The target was DctD, a C4-dicarboxylate transport transcriptional regulatory protein from Zetaproteobacteria, of which the sequence here may cover one domain. The site was a largely helical surface with an adjoining loop, where acidic residues bordered a hydrophobic patch.

Target sequence: MPIYIVDDNSDLSEFLSCLLTDIGYTTHSFSHPSDAIAHMQKTRQKPSILITDYNLPAMNGFELHLKALSLFENIKTIVISGRNVSEKIGKLHFLQKPFSPDEIAQLIQSIKTNDE

The binder was a 121-residue nanobody, which started as: QVQLQESGGGLVQAGGSLRLSCTTSGQTSRFLILSWFRQAPGEEREFVGAIRLSDGSTDYADSVKGRFTISRDNAKNTFYLQMNSLKTEDTAVYYCARRYEYEGRQYPQVWGQGTQVTVSS

In silico complex, binder last:
């Protein structure tokens, strides 16, 4: 199952995709949340982790998480943002920008380990 | 997982030349730094040279400057180490490596399996 990356910052999306692919994950990147949802609907393939910026065109990252939940159970979501939005996203994982590549890689690993 | 594969190693006489190749799976990105390292028996791995894909800049260890050149083939996800004026002290296993750098942040290198270069007198 691929990791989804939803962020309208194309430099960050490209960097994250390359980083995560190098350490063994398959990724799909989307600049618009509607494209991510359409891809989930068309393929009927659950993302292993949804990584999303909080500020997106048309909706925020928490709303994107809720839409993904309407399609699949037990979506794991990491929200990233330059502001601390942890109070706005319930129990979802949060990384505040700037964060190190090691921080996101370690968080992904811990999420996948805890699903055992 | 991205994989790196070196090729082109072998036996060569001192003063000779050899070109190593490294083919990488995975995307070409302006955030990549592609590197060569080498390790002689009983020694630690040492840096040989690197090329930064954002601007094409290169950097080389003092021991190989002027003799070794890194280049890449954008169309084939392949980069090269051209080794000229080889010396017996260049004998080593040569490794290619792939690292990303973004806004001053670093993340782990991926290594190839290595290719033996032996320079005879």
């Amino acid at each position: 199952m691929p990791i989804y990356i939803v962020d309208d910052n194309s430099d960050l999306s490209e960097f994250l995709s390359c980083l995560l692919t190098d350490i063994g994950y398959t990724t799909h990147s989307f600049s618009h949340p509607s494209d991510a949802i359409a891809h989930m609907q068309k393929t009927r393939q659950k993302p292993s982790i949804l990584i999303t910026d909080y500020n997106l065109p048309a909706m925020n990252g928490f709303e994107l998480h809720l839409k993904a939940l309407s399609l699949f159970e037990n979506i794991k979501t990491i929200v990233i943002s330059g502001r601390n939005v942890s109070e706005k996203i319930g129990k979802l994982h949060f990384l505040q920008k700037p964060f190190s590549p090691d921080e996101i890689a370690q968080l992904i690993q811990s999420i996948k380990t805890n699903d055992e | 997982q991205v994989q790196l594969q070196e090729s082109g190693g072998g036996l060569v006489q001192a003063g000779g030349s050899l070109r190593l190749s490294c083919t990488t799976s995975g995307q070409t990105s302006r955030f990549l730094i592609l590197s060569w390292f080498r390790q002689a028996p009983g020694e630690e791995r040492e840096f040989v040279g690197a090329i930064r894909l954002s601007d094409g800049s290169t950097d080389y260890a003092d021991s190989v400057k002027g003799r070794f050149t890194i280049s890449r083939d954008n169309a084939k996800n392949t980069f090269y180490l051209q080794m000229n004026s080889l010396k017996t002290e260049d004998t080593a296993v040569y490794y290619c490596a792939r690292r990303y750098e973004y806004e001053g942040r670093q993340y782990p290198q991926v290594w190839g399996q290595g290719t033996q270069v032996t320079v005879s007198s």

All structures and binding effects described here were predicted by a model, and experiments might show something different. Residues are numbered sequentially along each chain, without an antibody numbering scheme.

At the start, the nanobody's CDR1 and CDR3 loops gathered aromatic rings around target F15, while its R30 and R98 paired with acidic side chains nearby. Each mutant was built on and compared with the template, meaning the best design up to that point.

The first mutation, R30S, replaced a CDR1 arginine that formed salt bridges with target D11 and E14. Predicted binding was far weaker. The mutant could not be placed reliably on the target, probably because serine had neither the charge nor the reach to pair with those carboxylates.

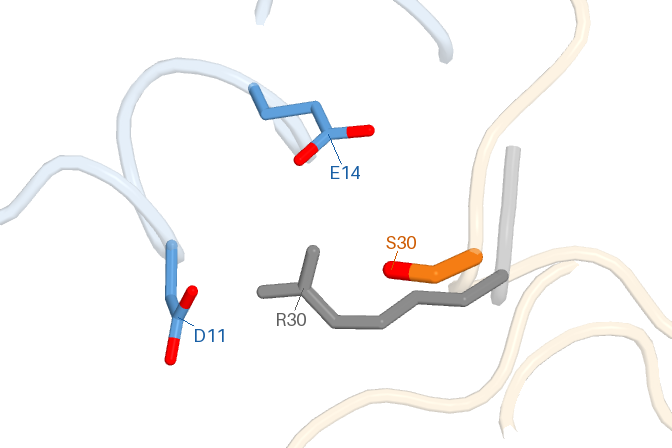
R30S is shown with the old side chain in gray, the new one in orange, and target D11 and E14 in blue. The close-ups each come from a single predicted structure, whose polar contacts are dashed; only those that persist from model to model count as bonds in the text.

In CDR3, Y107V exchanged a tyrosine that rested against target F15 and P101. Predicted affinity fell. Valine only grazed target D102, and binder Y102 lost touch with target D11. Binder R105 gained packing on target S100 and a salt bridge to target E103, but these apparently did not make up for the losses.

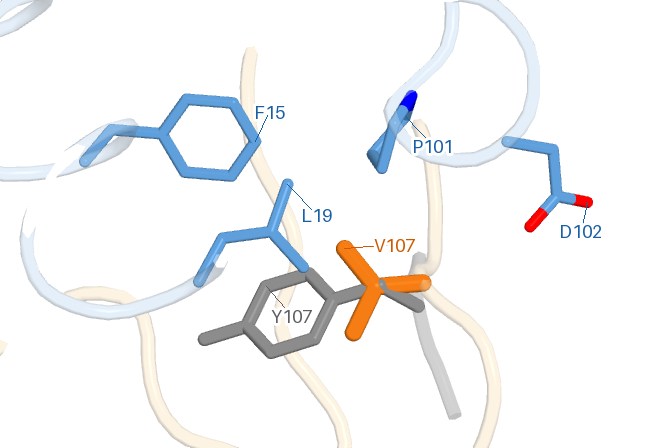
Y107V is shown beside target F15, L19, P101 and D102.

R105Y altered a CDR3 arginine that lightly brushed the target loop at P98, F99 and S100. This mutant was expected to be a weaker binder. Its position on the target was uncertain, which suggested that the arginine's charge or flexibility mattered more than its light contacts implied.

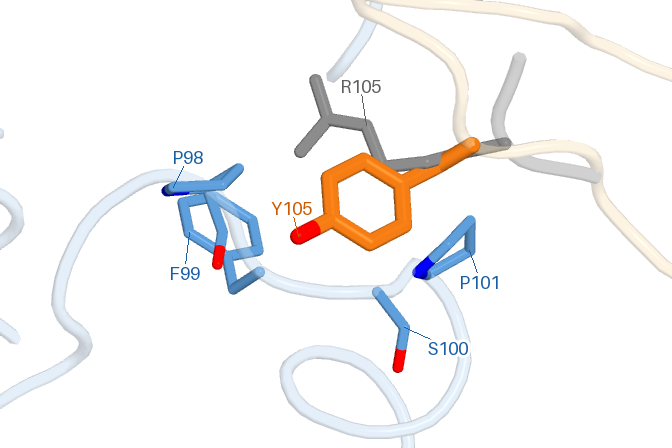
R105Y is shown along target P98, F99, S100 and P101.

Y100F removed the hydroxyl from a CDR3 tyrosine lying against target F15, C18 and D22. Predicted affinity was about the same, and the template kept its tyrosine. Phenylalanine held the same neighbors and added target L19, so the ring seemed to supply most of what this position contributed.

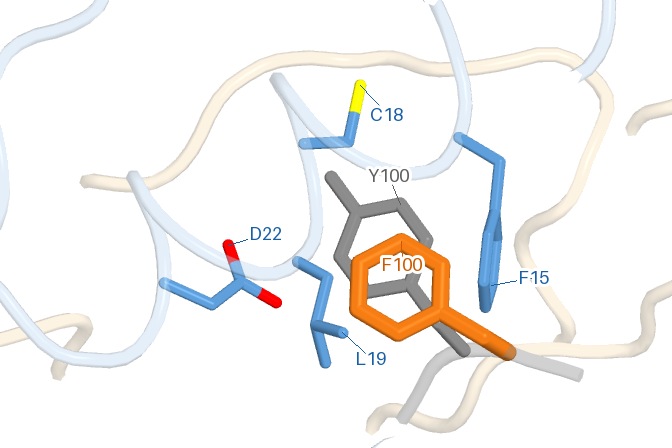
Y100F is shown among target F15, C18, L19 and D22.

Back in CDR1, S29D put an aspartate where serine had touched target C18. The mutation was predicted to diminish binding. No dependable bound arrangement emerged; one plausible reason was repulsion between the new carboxylate and an already acidic helix carrying target E14.

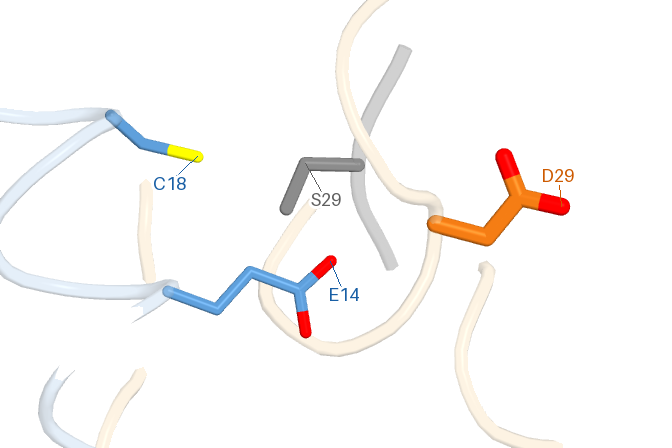
S29D is shown near target E14 and C18.

F31K substituted lysine for the CDR1 phenylalanine that lay over target D11, E14 and F15. Predicted affinity fell sharply, and the complex could not be modelled with confidence. A positive charge might seem suited to the nearby acids, but it probably could not replace a flat, nonpolar ring against target F15.

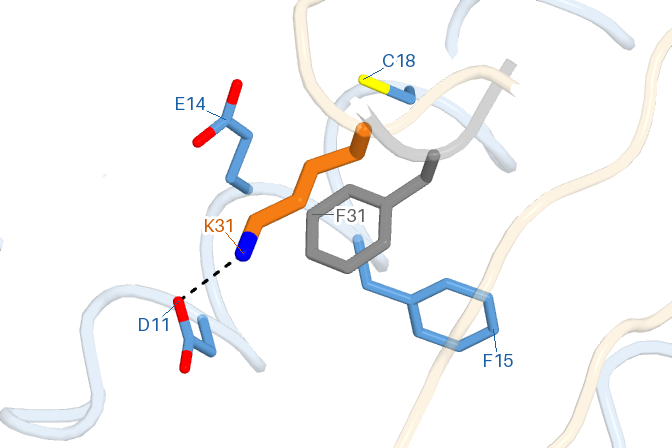
F31K is shown with target D11, E14, F15 and C18.

Y100K brought lysine into CDR3, replacing the ring that covered target F15, C18 and D22. Predicted binding was much weaker, with no trustworthy placement of the nanobody. Since phenylalanine had been tolerated here, the likely cost was the loss of aromatic packing, perhaps together with a charge forced against hydrophobic surface.

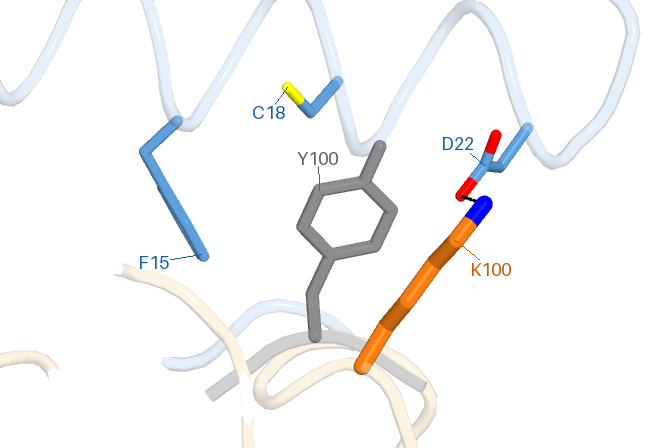
Y100K is shown facing target F15, C18 and D22.

S29L swapped the binder serine beside target C18 for leucine. Predicted affinity was far lower. The binding geometry was too uncertain to read, but the aspartate and leucine results together suggested little room for a larger side chain, whether charged or nonpolar.

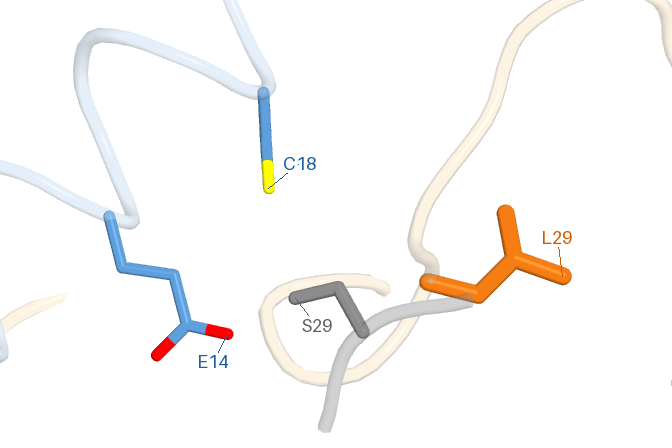
S29L is shown next to target E14 and C18.

Y107F took the hydroxyl off the binder tyrosine that contacted target F15 and P101. Predicted binding was essentially unchanged, so the starting design remained the template. Phenylalanine preserved that packing and also met target S100, implying that the hydroxyl had added little.

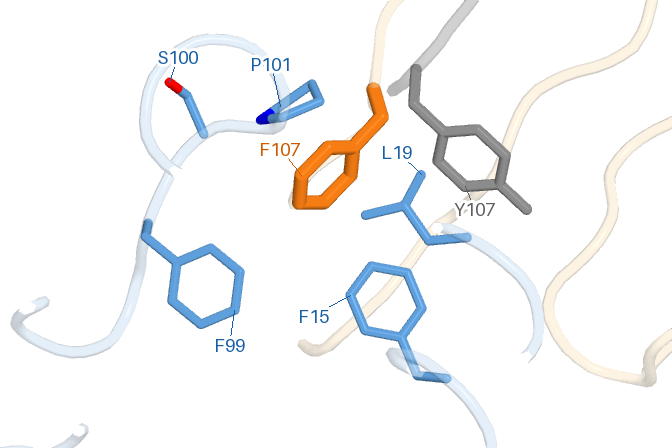
Y107F is shown with target F15, L19, F99, S100 and P101.

At the same position, Y107S replaced the whole ring against target F15 and P101 with a short polar side chain. Predicted affinity rose, and this mutant became the template. Serine still touched target P101, while binder R105 gained contact with target S100 and binder P108 with target D102. The loop may have settled better without the ring. Because valine had lowered predicted affinity, polarity or the absence of branching probably mattered too.

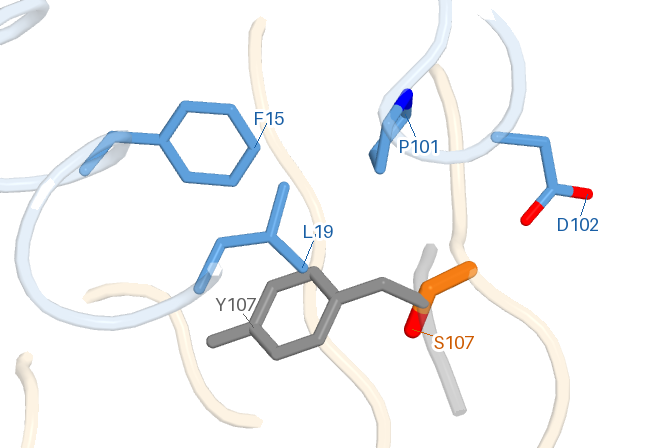
Y107S is shown alongside target F15, L19, P101 and D102.

On this new template, Y102V changed a CDR3 tyrosine that sat against target L12 and F15. The mutant was expected to be a far weaker binder. It had no well-defined bound position, and valine was presumably too short to cover the hydrophobic surface that the ring had reached.

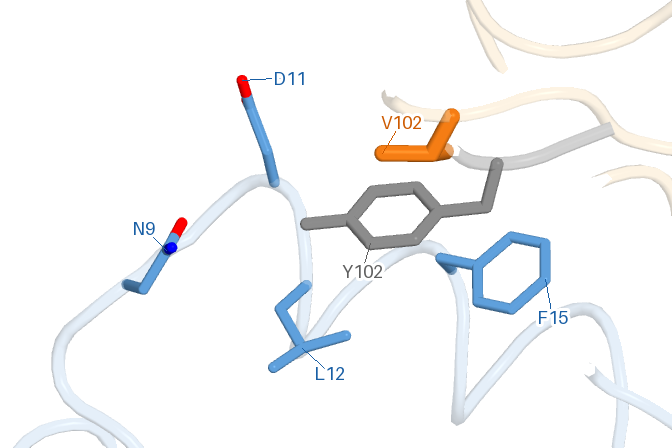
Y102V is shown near target N9, D11, L12 and F15.

R105V replaced the binder arginine, which now lay along target P98 and S100. Predicted binding was weaker. Valine touched target P101 instead, binder S107 and P108 lost their contacts, and binder Y100 lost a hydrogen bond to the backbone of target C18. A new hydrogen bond from binder S29 to target E14 apparently could not offset this loosening of CDR3.

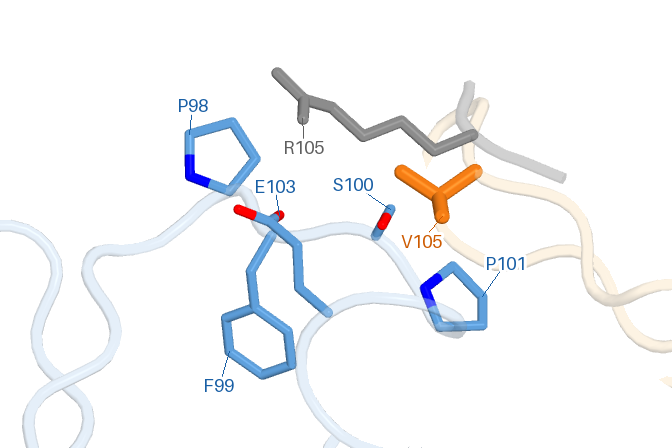
R105V is shown beside target P98, F99, S100, P101 and E103.

R105L put leucine in place of that same arginine against target P98 and S100. Predicted affinity was again lower. Leucine reached target F15 and P101, but binder S29 and S107 lost their packing, and the hydrogen bond from binder Y100 to target C18 disappeared. Like tyrosine and valine, leucine seemed a poor substitute for a long, charged side chain along the target loop.

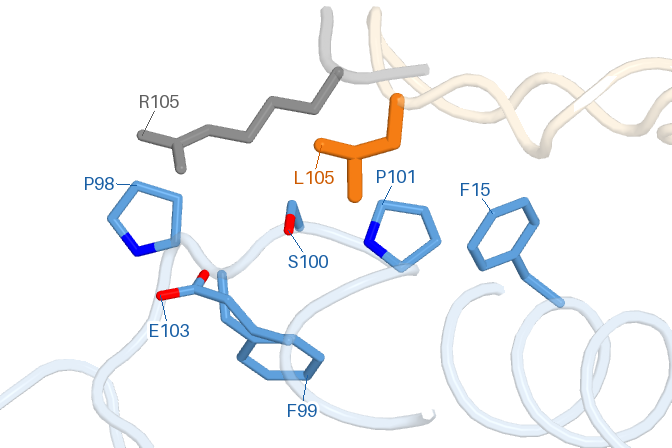
R105L is shown with target F15, P98, F99, S100, P101 and E103.

S107R introduced arginine where the binder serine touched target P101. Predicted affinity held about level, and serine stayed in the template. Arginine formed a salt bridge with target D102, and the nanobody shifted, gaining contacts around target P98 and P101. Those gains may have been cancelled as binder R105 left target S100 and binder P108 left target D102.

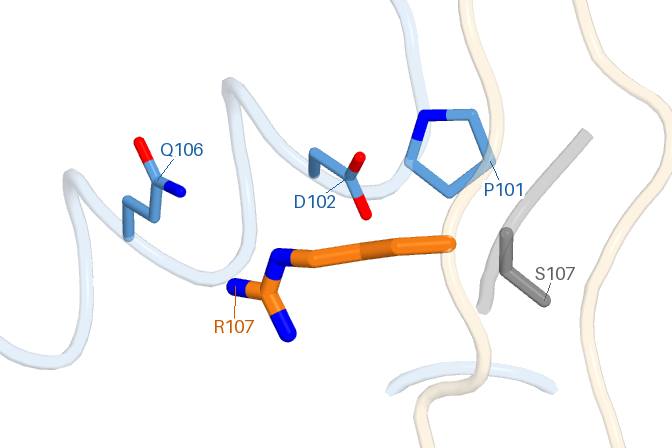
S107R is shown near target P101, D102 and Q106.

Y102W exchanged the binder tyrosine on target L12 and F15 for tryptophan. The mutation was predicted to boost binding and was carried forward with Y107S. Tryptophan kept those partners and extended to target D11. Its broader ring probably covered the patch more fully, consistent with the large predicted loss for valine.

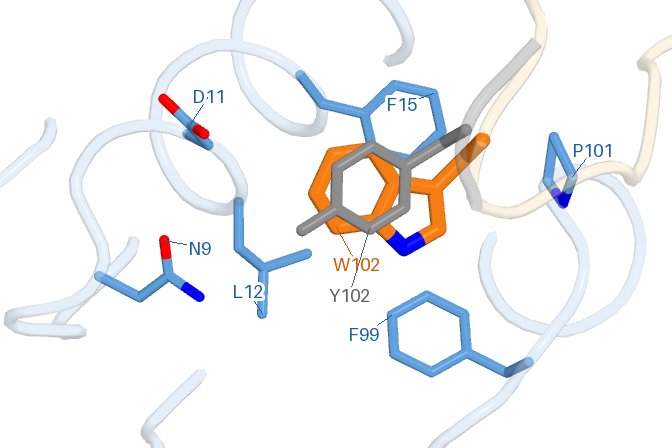
Y102W is shown among target N9, D11, L12, F15, F99 and P101.

With that tryptophan in place, S107Y returned the binder serine at target P101 to the original tyrosine. Predicted affinity fell steeply. The ring contacted target L19, I23 and P101, but binder P108 came away from target D102. Extra hydrophobic contact here may have come at the expense of the loop's fit, although the contacts alone did not explain so large a drop.

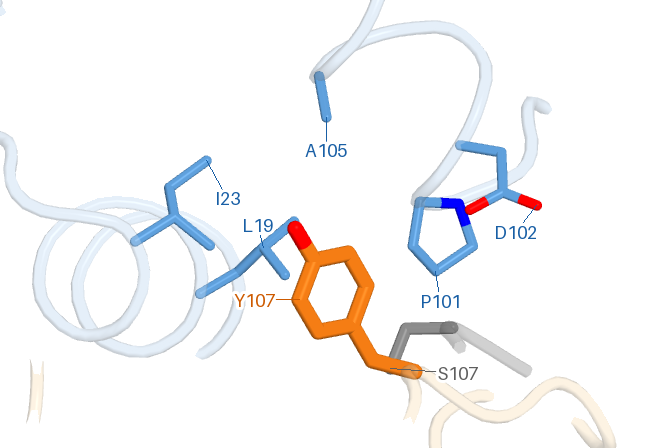
S107Y is shown with target L19, I23, P101, D102 and A105.

P108H changed the neighboring CDR3 proline, which rested on target D102. Predicted binding was stronger, making this mutant the template. Histidine kept the packing and hydrogen-bonded to target D102 through both its backbone and its side chain. Binder Y100 also gained contact with target P101, and binder R105 with target F99. Proline has no backbone NH, so offering donors to the carboxylate was a likely source of the gain.

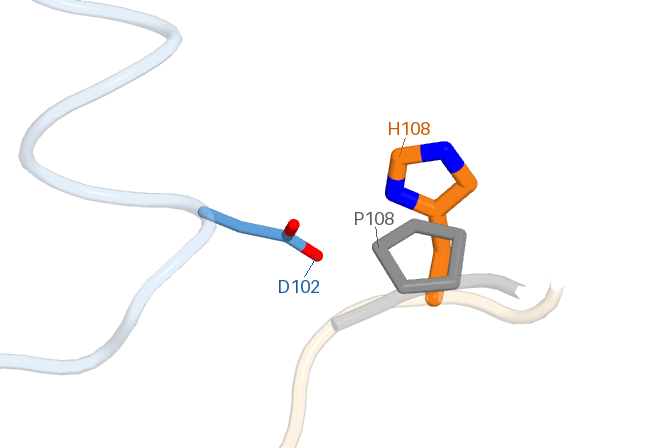
P108H is shown opposite target D102.

W102I placed isoleucine where the binder tryptophan spanned target D11, L12 and F15. Predicted affinity was lower, so tryptophan was retained. Isoleucine touched target F15 and P101 but no longer D11 or L12. Binder F31 picked up target D11, while binder R105 lost target P98. As with valine, a branched aliphatic side chain seemed unable to cover the same ground as a ring.

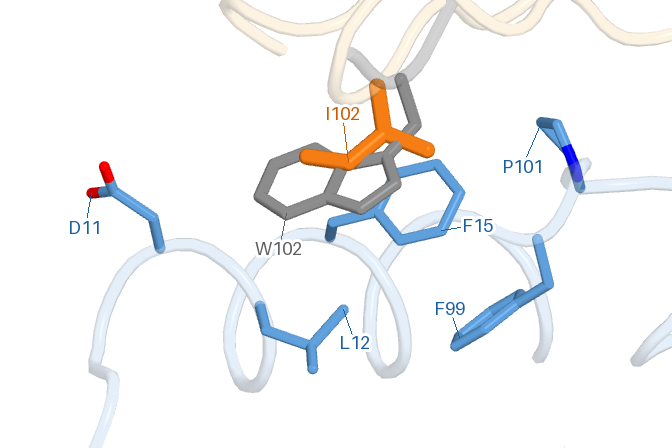
W102I is shown beside target D11, L12, F15, F99 and P101.

The best design overall combined Y102W, Y107S and P108H. Its interface was modelled with confidence, and it was expected to be a far stronger binder than the starting nanobody.

Final sequence: QVQLQESGGGLVQAGGSLRLSCTTSGQTSRFLILSWFRQAPGEEREFVGAIRLSDGSTDYADSVKGRFTISRDNAKNTFYLQMNSLKTEDTAVYYCARRYEWEGRQSHQVWGQGTQVTVSS

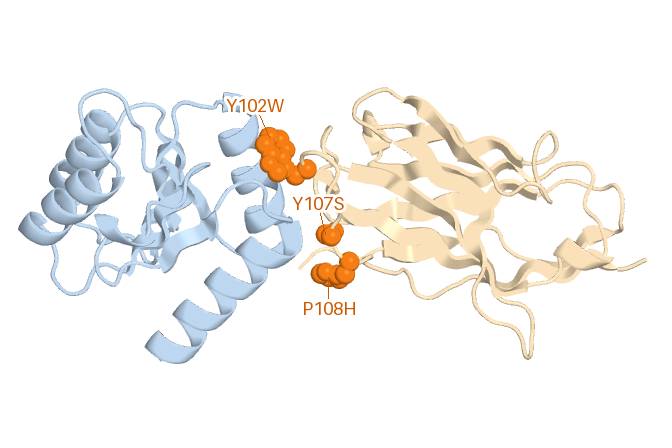
The whole final complex is shown with the target in pale blue, the binder in pale orange, and the side chains changed by Y102W, Y107S and P108H as orange spheres.

Taken together, the predictions favored a binder that surrounded target F15 and its hydrophobic neighbors with aromatic rings: phenylalanine at binder position 31, tyrosine or phenylalanine at 100, and preferably tryptophan at 102. Around that core, they favored partners for the target's acids. Binder R30 paired with target D11 and E14, and binder H108 hydrogen-bonded to target D102. Binder R98 formed a salt bridge with target D22, although it was never varied.

Elsewhere on the binder, the predictions preferred a small serine at 29, arginine at 105 along the target loop, and a polar, nonaromatic residue at 107, where serine and arginine fared alike. They argued against enlarging position 29, removing the charge at 30, trading the rings at 31 or 100 for lysine, using a branched aliphatic residue at 102, and placing hydrophobic or aromatic side chains at 105 or 107.